The target was an RNA-binding protein from Bacillota, possibly a single domain of it.

Target sequence: MVDLEKTLYDLCCPLVEDDKSLSVKTMTSTNDNEILLYVYAASEDVARLIGRNGSMAASLRQMMSVAARDEKKRVSVKFEAY

Starting nanobody, numbered sequentially along the chain: QVQLQESGGGLVQPGGSLRLSCAASGFTFSKALMSWVRQAPGEGREWVSTIVVRTGSTYYADSVKGRFTIARDNVKNTLYLLMDSLKSDDTAVYYCARLVPSRDGDFYWGQGTQVTVSS

The predicted pose of the binder on its target:
Amino acid sequence: MVDLEKTLYDLCCPLVEDDKSLSVKTMTSTNDNEILLYVYAASEDVARLIGRNGSMAASLRQMMSVAARDEKKRVSVKFEAY
Amino acid sequence: QVQLQESGGGLVQPGGSLRLSCAASGFTFSKALMSWVRQAPGEGREWVSTIVVRTGSTYYADSVKGRFTIARDNVKNTLYLLMDSLKSDDTAVYYCARLVPSRDGDFYWGQGTQVTVSS
Repeated sequence: MVDLEKTLYDLCCPLVEDDKSLSVKTMTSTNDNEILLYVYAASEDVARLIGRNGSMAASLRQMMSVAARDEKKRVSVKFEAY
Repeated sequence: QVQLQESGGGLVQPGGSLRLSCAASGFTFSKALMSWVRQAPGEGREWVSTIVVRTGSTYYADSVKGRFTIARDNVKNTLYLLMDSLKSDDTAVYYCARLVPSRDGDFYWGQGTQVTVSS
């Protein structure tokens, strides 16, 4: 069974400077076909996780889509600064 | 200064195998997020595989899962892509990439190594 929170945390951890502030949580979605994951990080690290023109976020979302293939739901990733 | 140097490409028949290597320097390899990305003629870049170097966790695009294996050697600071059961659709320039922890979110890329699968 794939732990999506741990997966996303492990992918984000090498990309941030303040990993002690890094947190990933599954949030309740109003859409039953969705798994909603929030990444919380320091403001500068959110910028790193999104990347230029959203390129880093796109890469993370692609990897999470692959990691969550067997869940039969779309995985959504959101980023929030503290 | 980040440097990534790919090698191991070549001409191979369908069903063949290759091992690509990427020598890395200028950063702490053991803490990096490293990927292989390929670009076929006339196409955009396609993600192939990623490894979290510290943990060894690996991720593969559906197009290569079961055929390709990403690996690393922390002693030699080297990333590998072991490619089996090669198909003509795998023909591309293969790039080693470091996903960069920077304000700009830029990726570092090597020069690439050509893989050609031809009958």

Every structure described here, and every gain, loss or lack of change, was estimated by computation rather than measured.

The first variant carried Val52Thr in the binder's CDR2, where valine grazed the target's Asp10, Leu11 and Pro14. The modelled interaction became much weaker, and no reliable pose emerged. Threonine is about the size of valine, so the cost may have come from putting a hydroxyl beside nonpolar side chains.

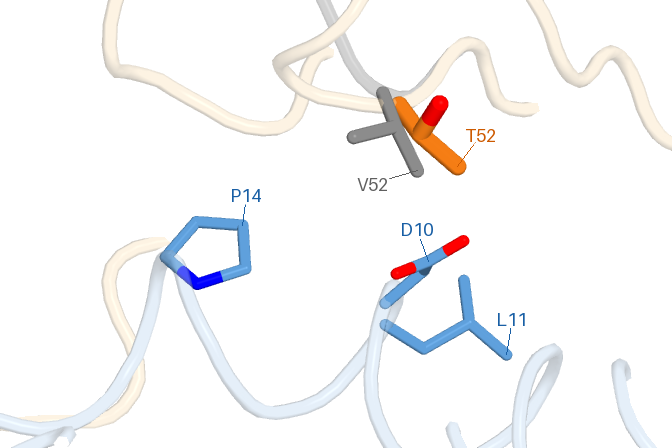
Val52Thr, with the old side chain in gray, the new one in orange, and target Asp10, Leu11 and Pro14 in blue. In every panel, a dashed line is a polar contact in that particular model; some don't hold up in repeat predictions, and the text doesn't count them.

Ser102Glu changed a CDR3 serine that lightly touched the target's Arg48. It greatly weakened the modelled interaction, leaving the binder's placement uncertain. Glutamate might have been expected to pair with arginine, and the contacts did not explain the loss.

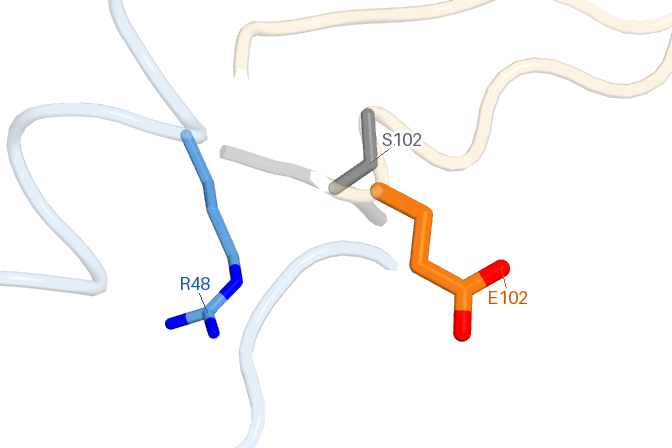
Ser102Glu beside target Arg48.

Leu99Asp and Gly105Ser came together in CDR3. The leucine rested against target Met56, while the glycine skimmed target Gly51, Arg52 and Met56. The predicted interaction was far weaker, with no dependable pose. Burying a charge against methionine or restricting a flexible glycine position could each have been responsible.

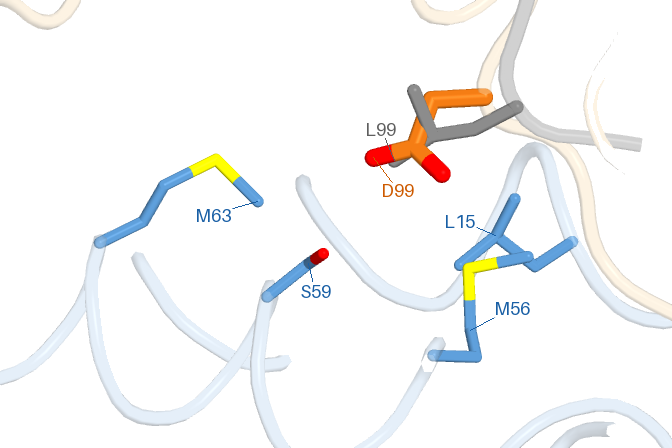
Leu99Asp with target Leu15, Met56, Ser59 and Met63.

Leu99Ile altered the same contact with target Met56 on its own. Again the modelled interaction weakened sharply, and the binder could not be placed with confidence. Isoleucine is also hydrophobic but branches closer to the backbone, which suggested that shape mattered in this part of the loop.

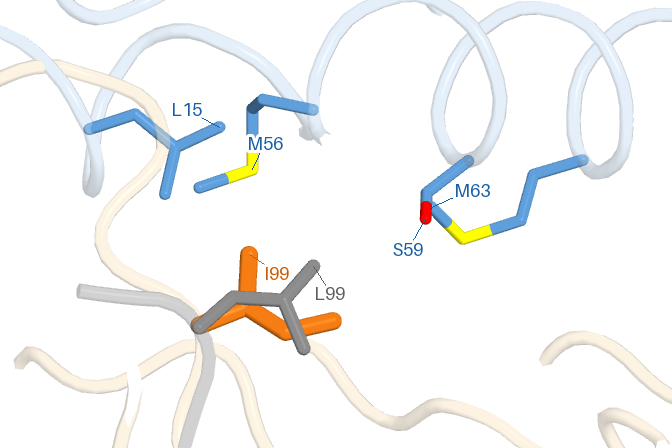
Leu99Ile with target Leu15, Met56, Ser59 and Met63.

The next variant paired Thr50Met, at a CDR2 position lying against target Met63, with Ser102Lys, near target Arg48. A much weaker modelled interaction followed, without a credible pose. The longer methionine may have crowded the interface, but its effect could not be separated from the lysine's.

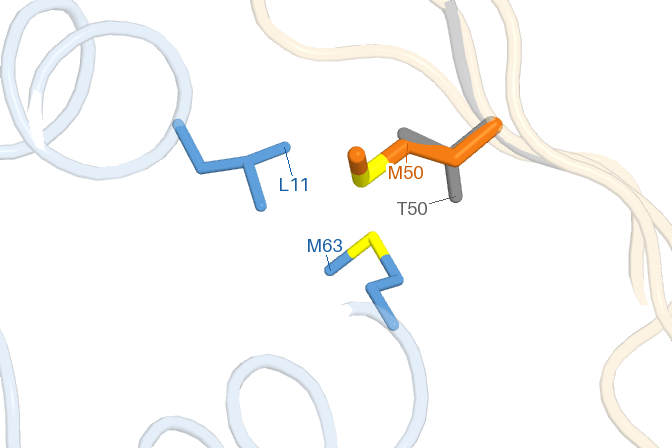
Thr50Met with target Leu11 and Met63.

Pro101Gly and Phe107Ala trimmed two CDR3 residues, a proline touching target Leu15 and a phenylalanine covering target Ser55 and Met56. The modelled interaction got stronger, and this variant replaced the starting design as the parent. The backbone of Gly101 hydrogen-bonded to target Arg48, and binder Arg54 gained a salt bridge to target Asp10. Ala107 made no lasting contact, and binder Leu99 lost its packing against target Met56. A more flexible, less bulky loop may have traded some packing for better polar contacts, though neither mutation was tested alone.

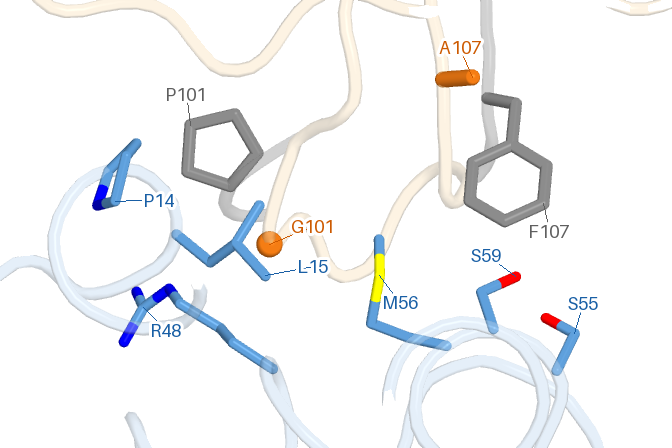
Pro101Gly and Phe107Ala with target Leu15, Arg48, Ser55, Met56 and neighbours.

Tyr59Phe removed the hydroxyl from a CDR2 ring that lay against the target's Thr7, Leu11 and Ala67. This strengthened the modelled interaction, and the mutation joined the parent. Phenylalanine kept those contacts and added target Met63, while binder Thr55 settled against target Asp10. Without a hydroxyl needing water or a hydrogen-bond partner, the ring probably fitted this largely nonpolar helical surface better.

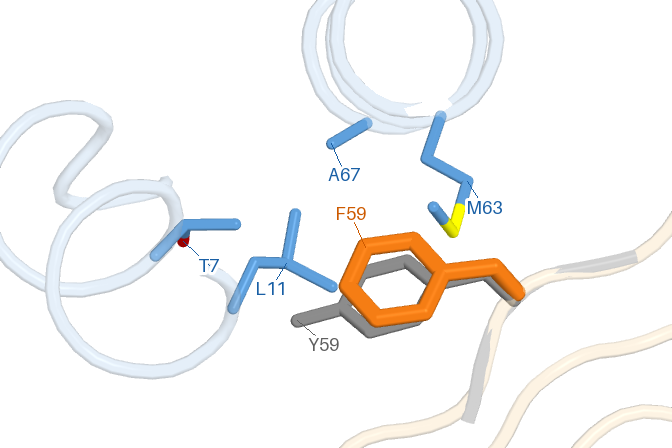
Tyr59Phe with target Thr7, Leu11, Met63 and Ala67.

Val100Glu and Gly101Ser changed adjacent CDR3 residues. The valine brushed target Leu15 and Met56, and the glycine made the backbone hydrogen bond to target Arg48. Compared with the parent, the modelled interaction was far weaker. The pose shifted, Glu100 found no steady partner, and Ser101 lost the hydrogen bond, only grazing target Met56. Binder Thr55 also left target Asp10. Either a charge near nonpolar residues or the loss of glycine's backbone freedom could have displaced the loop.

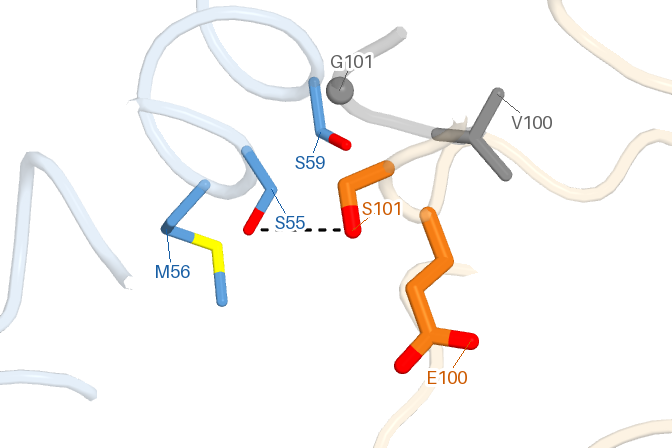
Val100Glu and Gly101Ser with target Ser55, Met56 and Ser59.

In CDR1, Leu33Thr replaced a leucine nestled against the target's Leu11, Pro14 and Leu15. The predicted interaction weakened greatly, and no trustworthy pose remained. Shorter and more polar, threonine was probably a poor cover for this hydrophobic helix face.

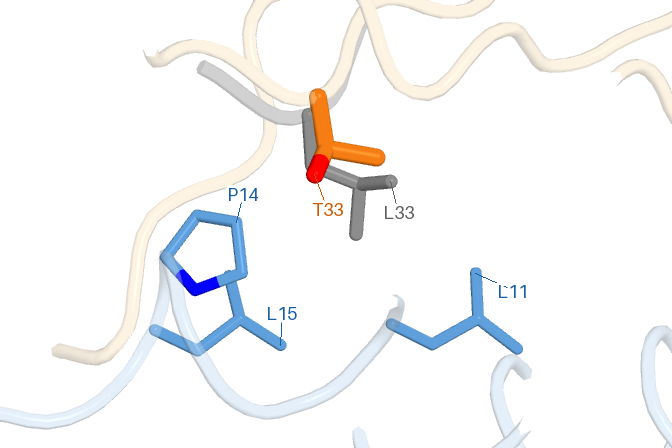
Leu33Thr with target Leu11, Pro14 and Leu15.

Leu33Asp changed that leucine again, alongside Arg103Lys at a CDR3 position in slight contact with target Glu44, Ala47 and Arg52. The pair made the modelled interaction much weaker and left the pose unresolved. Stripping water from aspartate to bury it on a nonpolar patch was a plausible cost, although the lysine may have contributed.

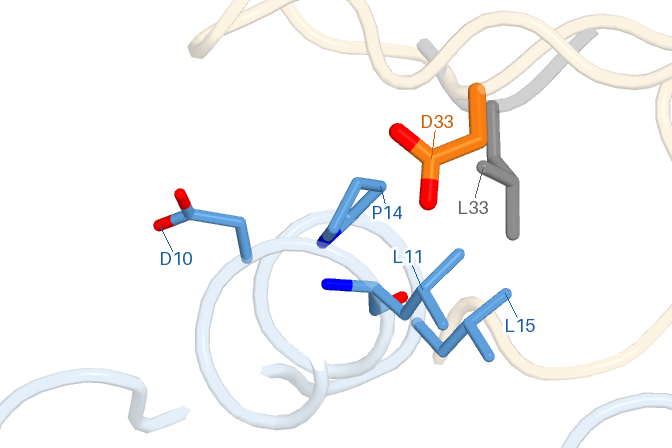
Leu33Asp with target Asp10, Leu11, Pro14 and Leu15.

Thr55His and Phe59Tyr were combined in CDR2, where the threonine leaned on target Asp10 and the phenylalanine on target Thr7, Leu11, Met63 and Ala67. The modelled interaction came out far weaker, with no reliable placement. Restoring the hydroxyl presumably undid the earlier gain, and the bulkier histidine may have added a penalty.

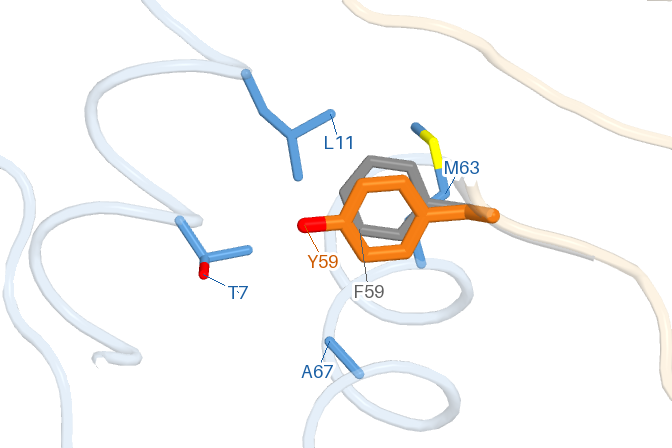
Phe59Tyr with target Thr7, Leu11, Met63 and Ala67.

Phe59Leu exchanged the ring on that same patch for an aliphatic side chain. The modelled interaction was essentially unchanged, and the parent kept phenylalanine. Leucine held target Leu11, Met63 and Ala67 but not Thr7, and binder Thr55 lost its contact with target Asp10. Nonpolar packing that reached Met63 thus seemed more important than aromaticity.

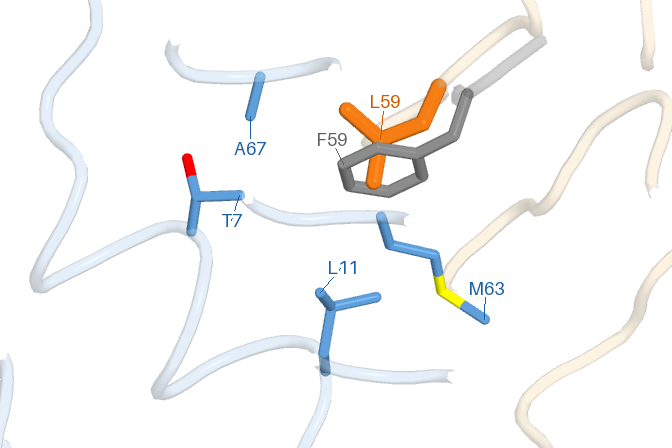
Phe59Leu with target Thr7, Leu11, Met63 and Ala67.

Leu33Val shortened the side chain on target Leu11, Pro14 and Leu15, while Val52Arg replaced a valine that by now sat against target Asp10 and Leu11. The predicted interaction stayed about as strong, and the parent was retained. The binder, however, moved. Val33 kept target Pro14 and Leu15, while Arg52 lay against Pro14 and hydrogen-bonded to the target backbone at Cys13, Pro14 and Val16.

In the binder's framework, Arg45 gained a backbone hydrogen bond to target Gln62, and Glu46 met target Val66 and formed a salt bridge with target Arg69. Meanwhile binder Trp47 lost target Gln62 and Val66, and binder Thr50 lost target Met63. New polar contacts apparently offset lost packing, so a similar outcome concealed a different interface.

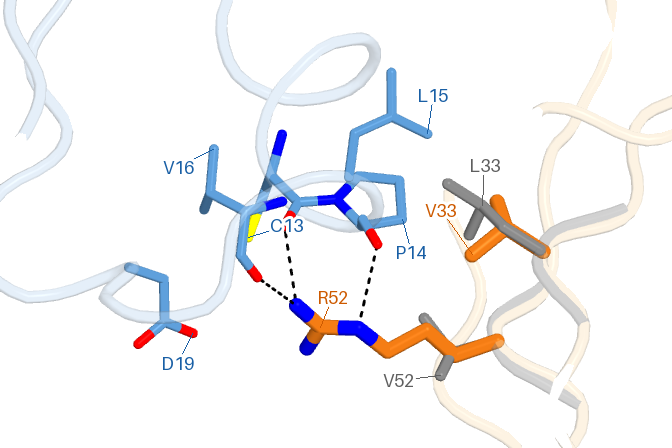
Leu33Val and Val52Arg with target Cys13, Pro14, Leu15, Val16 and Asp19.

Leu33Met substituted an unbranched chain for the leucine on target Leu11, Pro14 and Leu15. The modelled interaction got much weaker. Methionine touched the same residues, but the salt bridge between binder Arg54 and target Asp10 disappeared. Hydrophobicity alone seemed insufficient here, perhaps because the longer chain disturbed the seating of nearby CDR2.

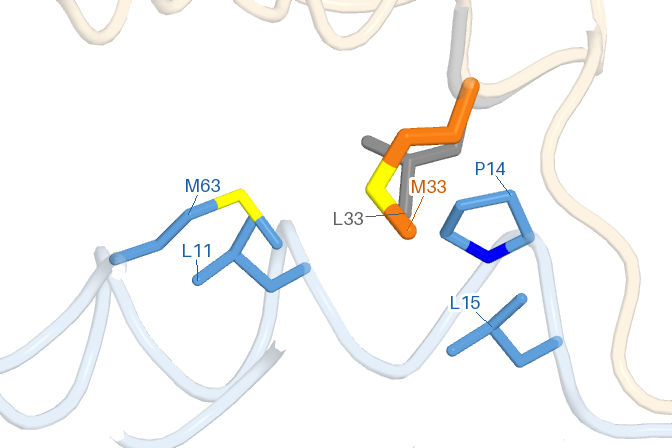
Leu33Met with target Leu11, Pro14, Leu15 and Met63.

Phe59Trp enlarged the ring on target Thr7, Leu11, Met63 and Ala67, and Asp104Glu lengthened a CDR3 residue that just reached target Arg52. Together they weakened the modelled interaction severely. Glu104 remained peripheral, while Trp59 lost target Ala67. Binder Trp47 also lost target Gln62, and binder Val52 and Thr55 came away from target Asp10. The large indole may have pushed its neighbours off the surface, though it was not tested separately.

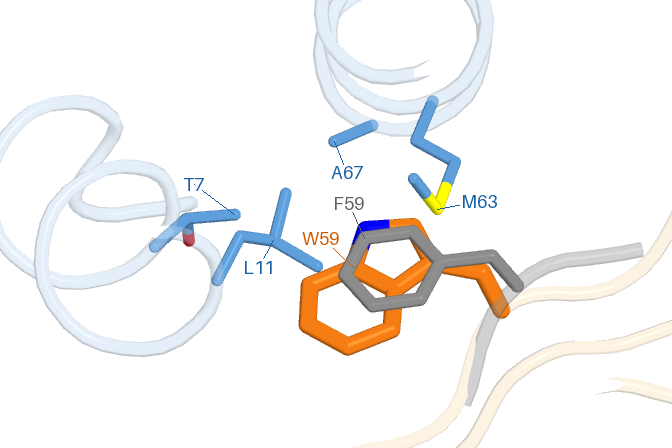
Phe59Trp with target Thr7, Leu11, Met63 and Ala67.

Ser102Arg revisited the serine at the edge of target Arg48. The modelled interaction showed no appreciable change, and the mutation was not carried forward. Arginine likewise made only glancing contact and probably stayed exposed to solvent. This tolerance of a positive charge hinted that Thr50Met had been the costlier partner of Ser102Lys, although the parent had changed since then.

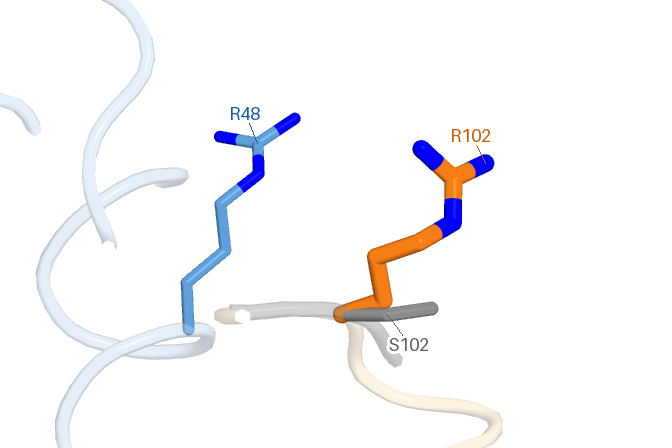
Ser102Arg beside target Arg48.

Leu33His and Phe59Tyr altered two residues sharing target Leu11, the first also touching target Pro14 and Leu15, the second target Thr7, Met63 and Ala67. The result was a far weaker modelled interaction and no convincing pose. Both mutations brought polar atoms to hydrophobic surfaces, so both may have contributed.

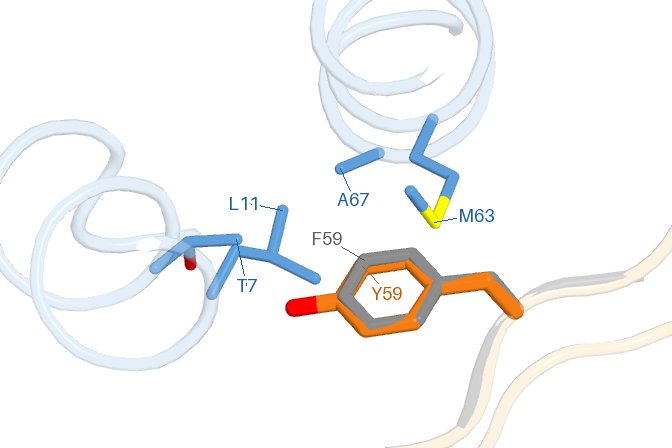
Phe59Tyr near target Thr7, Leu11, Met63 and Ala67.

Val52Ile added a carbon to the side chain on target Asp10 and Leu11, and came with Phe59Tyr on the patch around target Met63. The modelled interaction got weaker. Ile52 kept valine's contacts, but Tyr59 lost Met63, binder Leu33 lost target Leu11, and binder Thr55 lost target Asp10. This largely mirrored Tyr59Phe, so the tyrosine might have accounted for the decline, leaving isoleucine's effect uncertain.

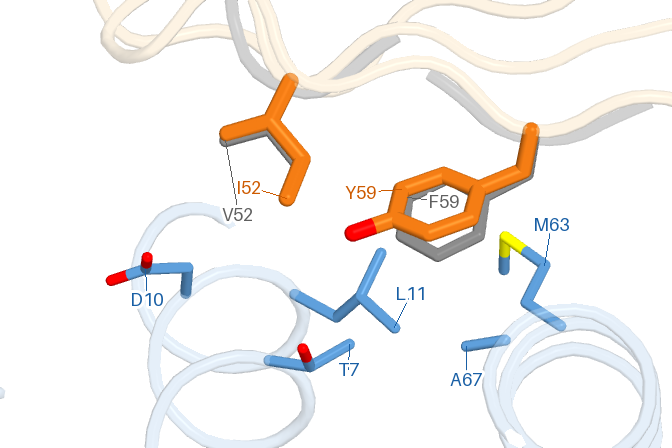
Val52Ile and Phe59Tyr with target Thr7, Asp10, Leu11, Met63 and Ala67.

Phe59Tyr, on that same patch, was also paired with Asp106Pro in CDR3, where aspartate hydrogen-bonded to target Ser55 and rested on target Met56. The predicted interaction became much weaker. In a shifted pose, Tyr59 kept only target Leu11 and Pro106 had no stable contact. Binder Thr50, Val52 and Arg54 lost their respective contacts with target Met63, Leu11 and Asp10. Proline lacks a hydrogen-bonding side chain and constrains the backbone, which may have compounded the tyrosine's cost.

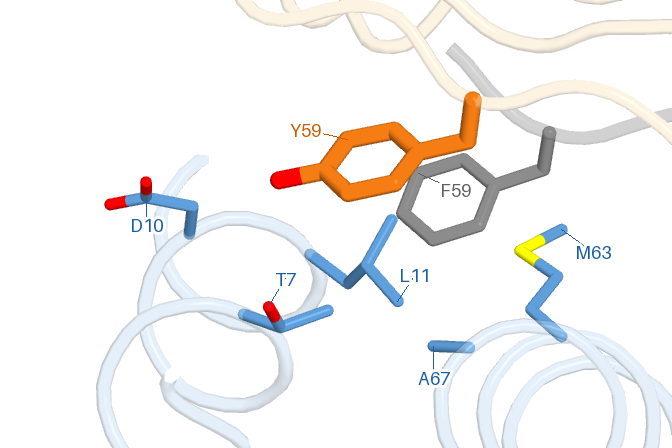
Phe59Tyr with target Thr7, Asp10, Leu11, Met63 and Ala67.

The best design overall carried Tyr59Phe, Pro101Gly and Phe107Ala. Its modelled interaction was much stronger than the starting nanobody's, and its interface was confidently predicted.

Final sequence: QVQLQESGGGLVQPGGSLRLSCAASGFTFSKALMSWVRQAPGEGREWVSTIVVRTGSTFYADSVKGRFTIARDNVKNTLYLLMDSLKSDDTAVYYCARLVGSRDGDAYWGQGTQVTVSS

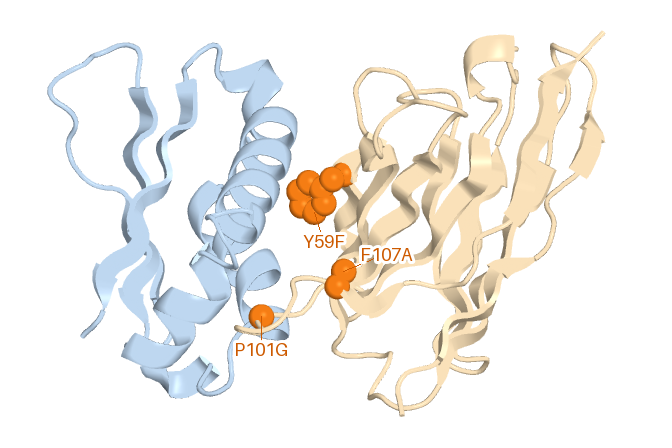
The final complex, with the target in pale blue, the binder in pale orange and the side chains that differ from the start as orange spheres.

The predictions favored a binder that covered the target's hydrophobic helical surface with closely fitting nonpolar side chains. That meant leucine at binder position 33, against target Leu11, Pro14 and Leu15, and phenylalanine or leucine at position 59, reaching target Leu11, Met63 and Ala67. Binder Trp47 and Thr50 extended the packing around target Met63, and binder Val52 covered target Asp10 and Leu11. Arginine at 52 with valine at 33 offered a comparable alternative in a different pose.

Polar contacts surrounded this core, with salt bridges from binder Arg54 and Asp62 to target Asp10 and Arg69, and hydrogen bonds from binder Gly101 and Asp106 to target Arg48 and Ser55, respectively. In CDR3, the predictions preferred glycine at 101 together with alanine at 107, and tolerated serine or arginine at 102.

They disfavored threonine or methionine at 33, threonine at 52 and tyrosine at 59, as well as isoleucine at 99 and glutamate at 102 in the starting loop. Less certainly, because the evidence came from paired mutations, they argued against acidic residues facing nonpolar patches, extra bulk at 50, 55 or 59, and replacing Gly101 or Asp106.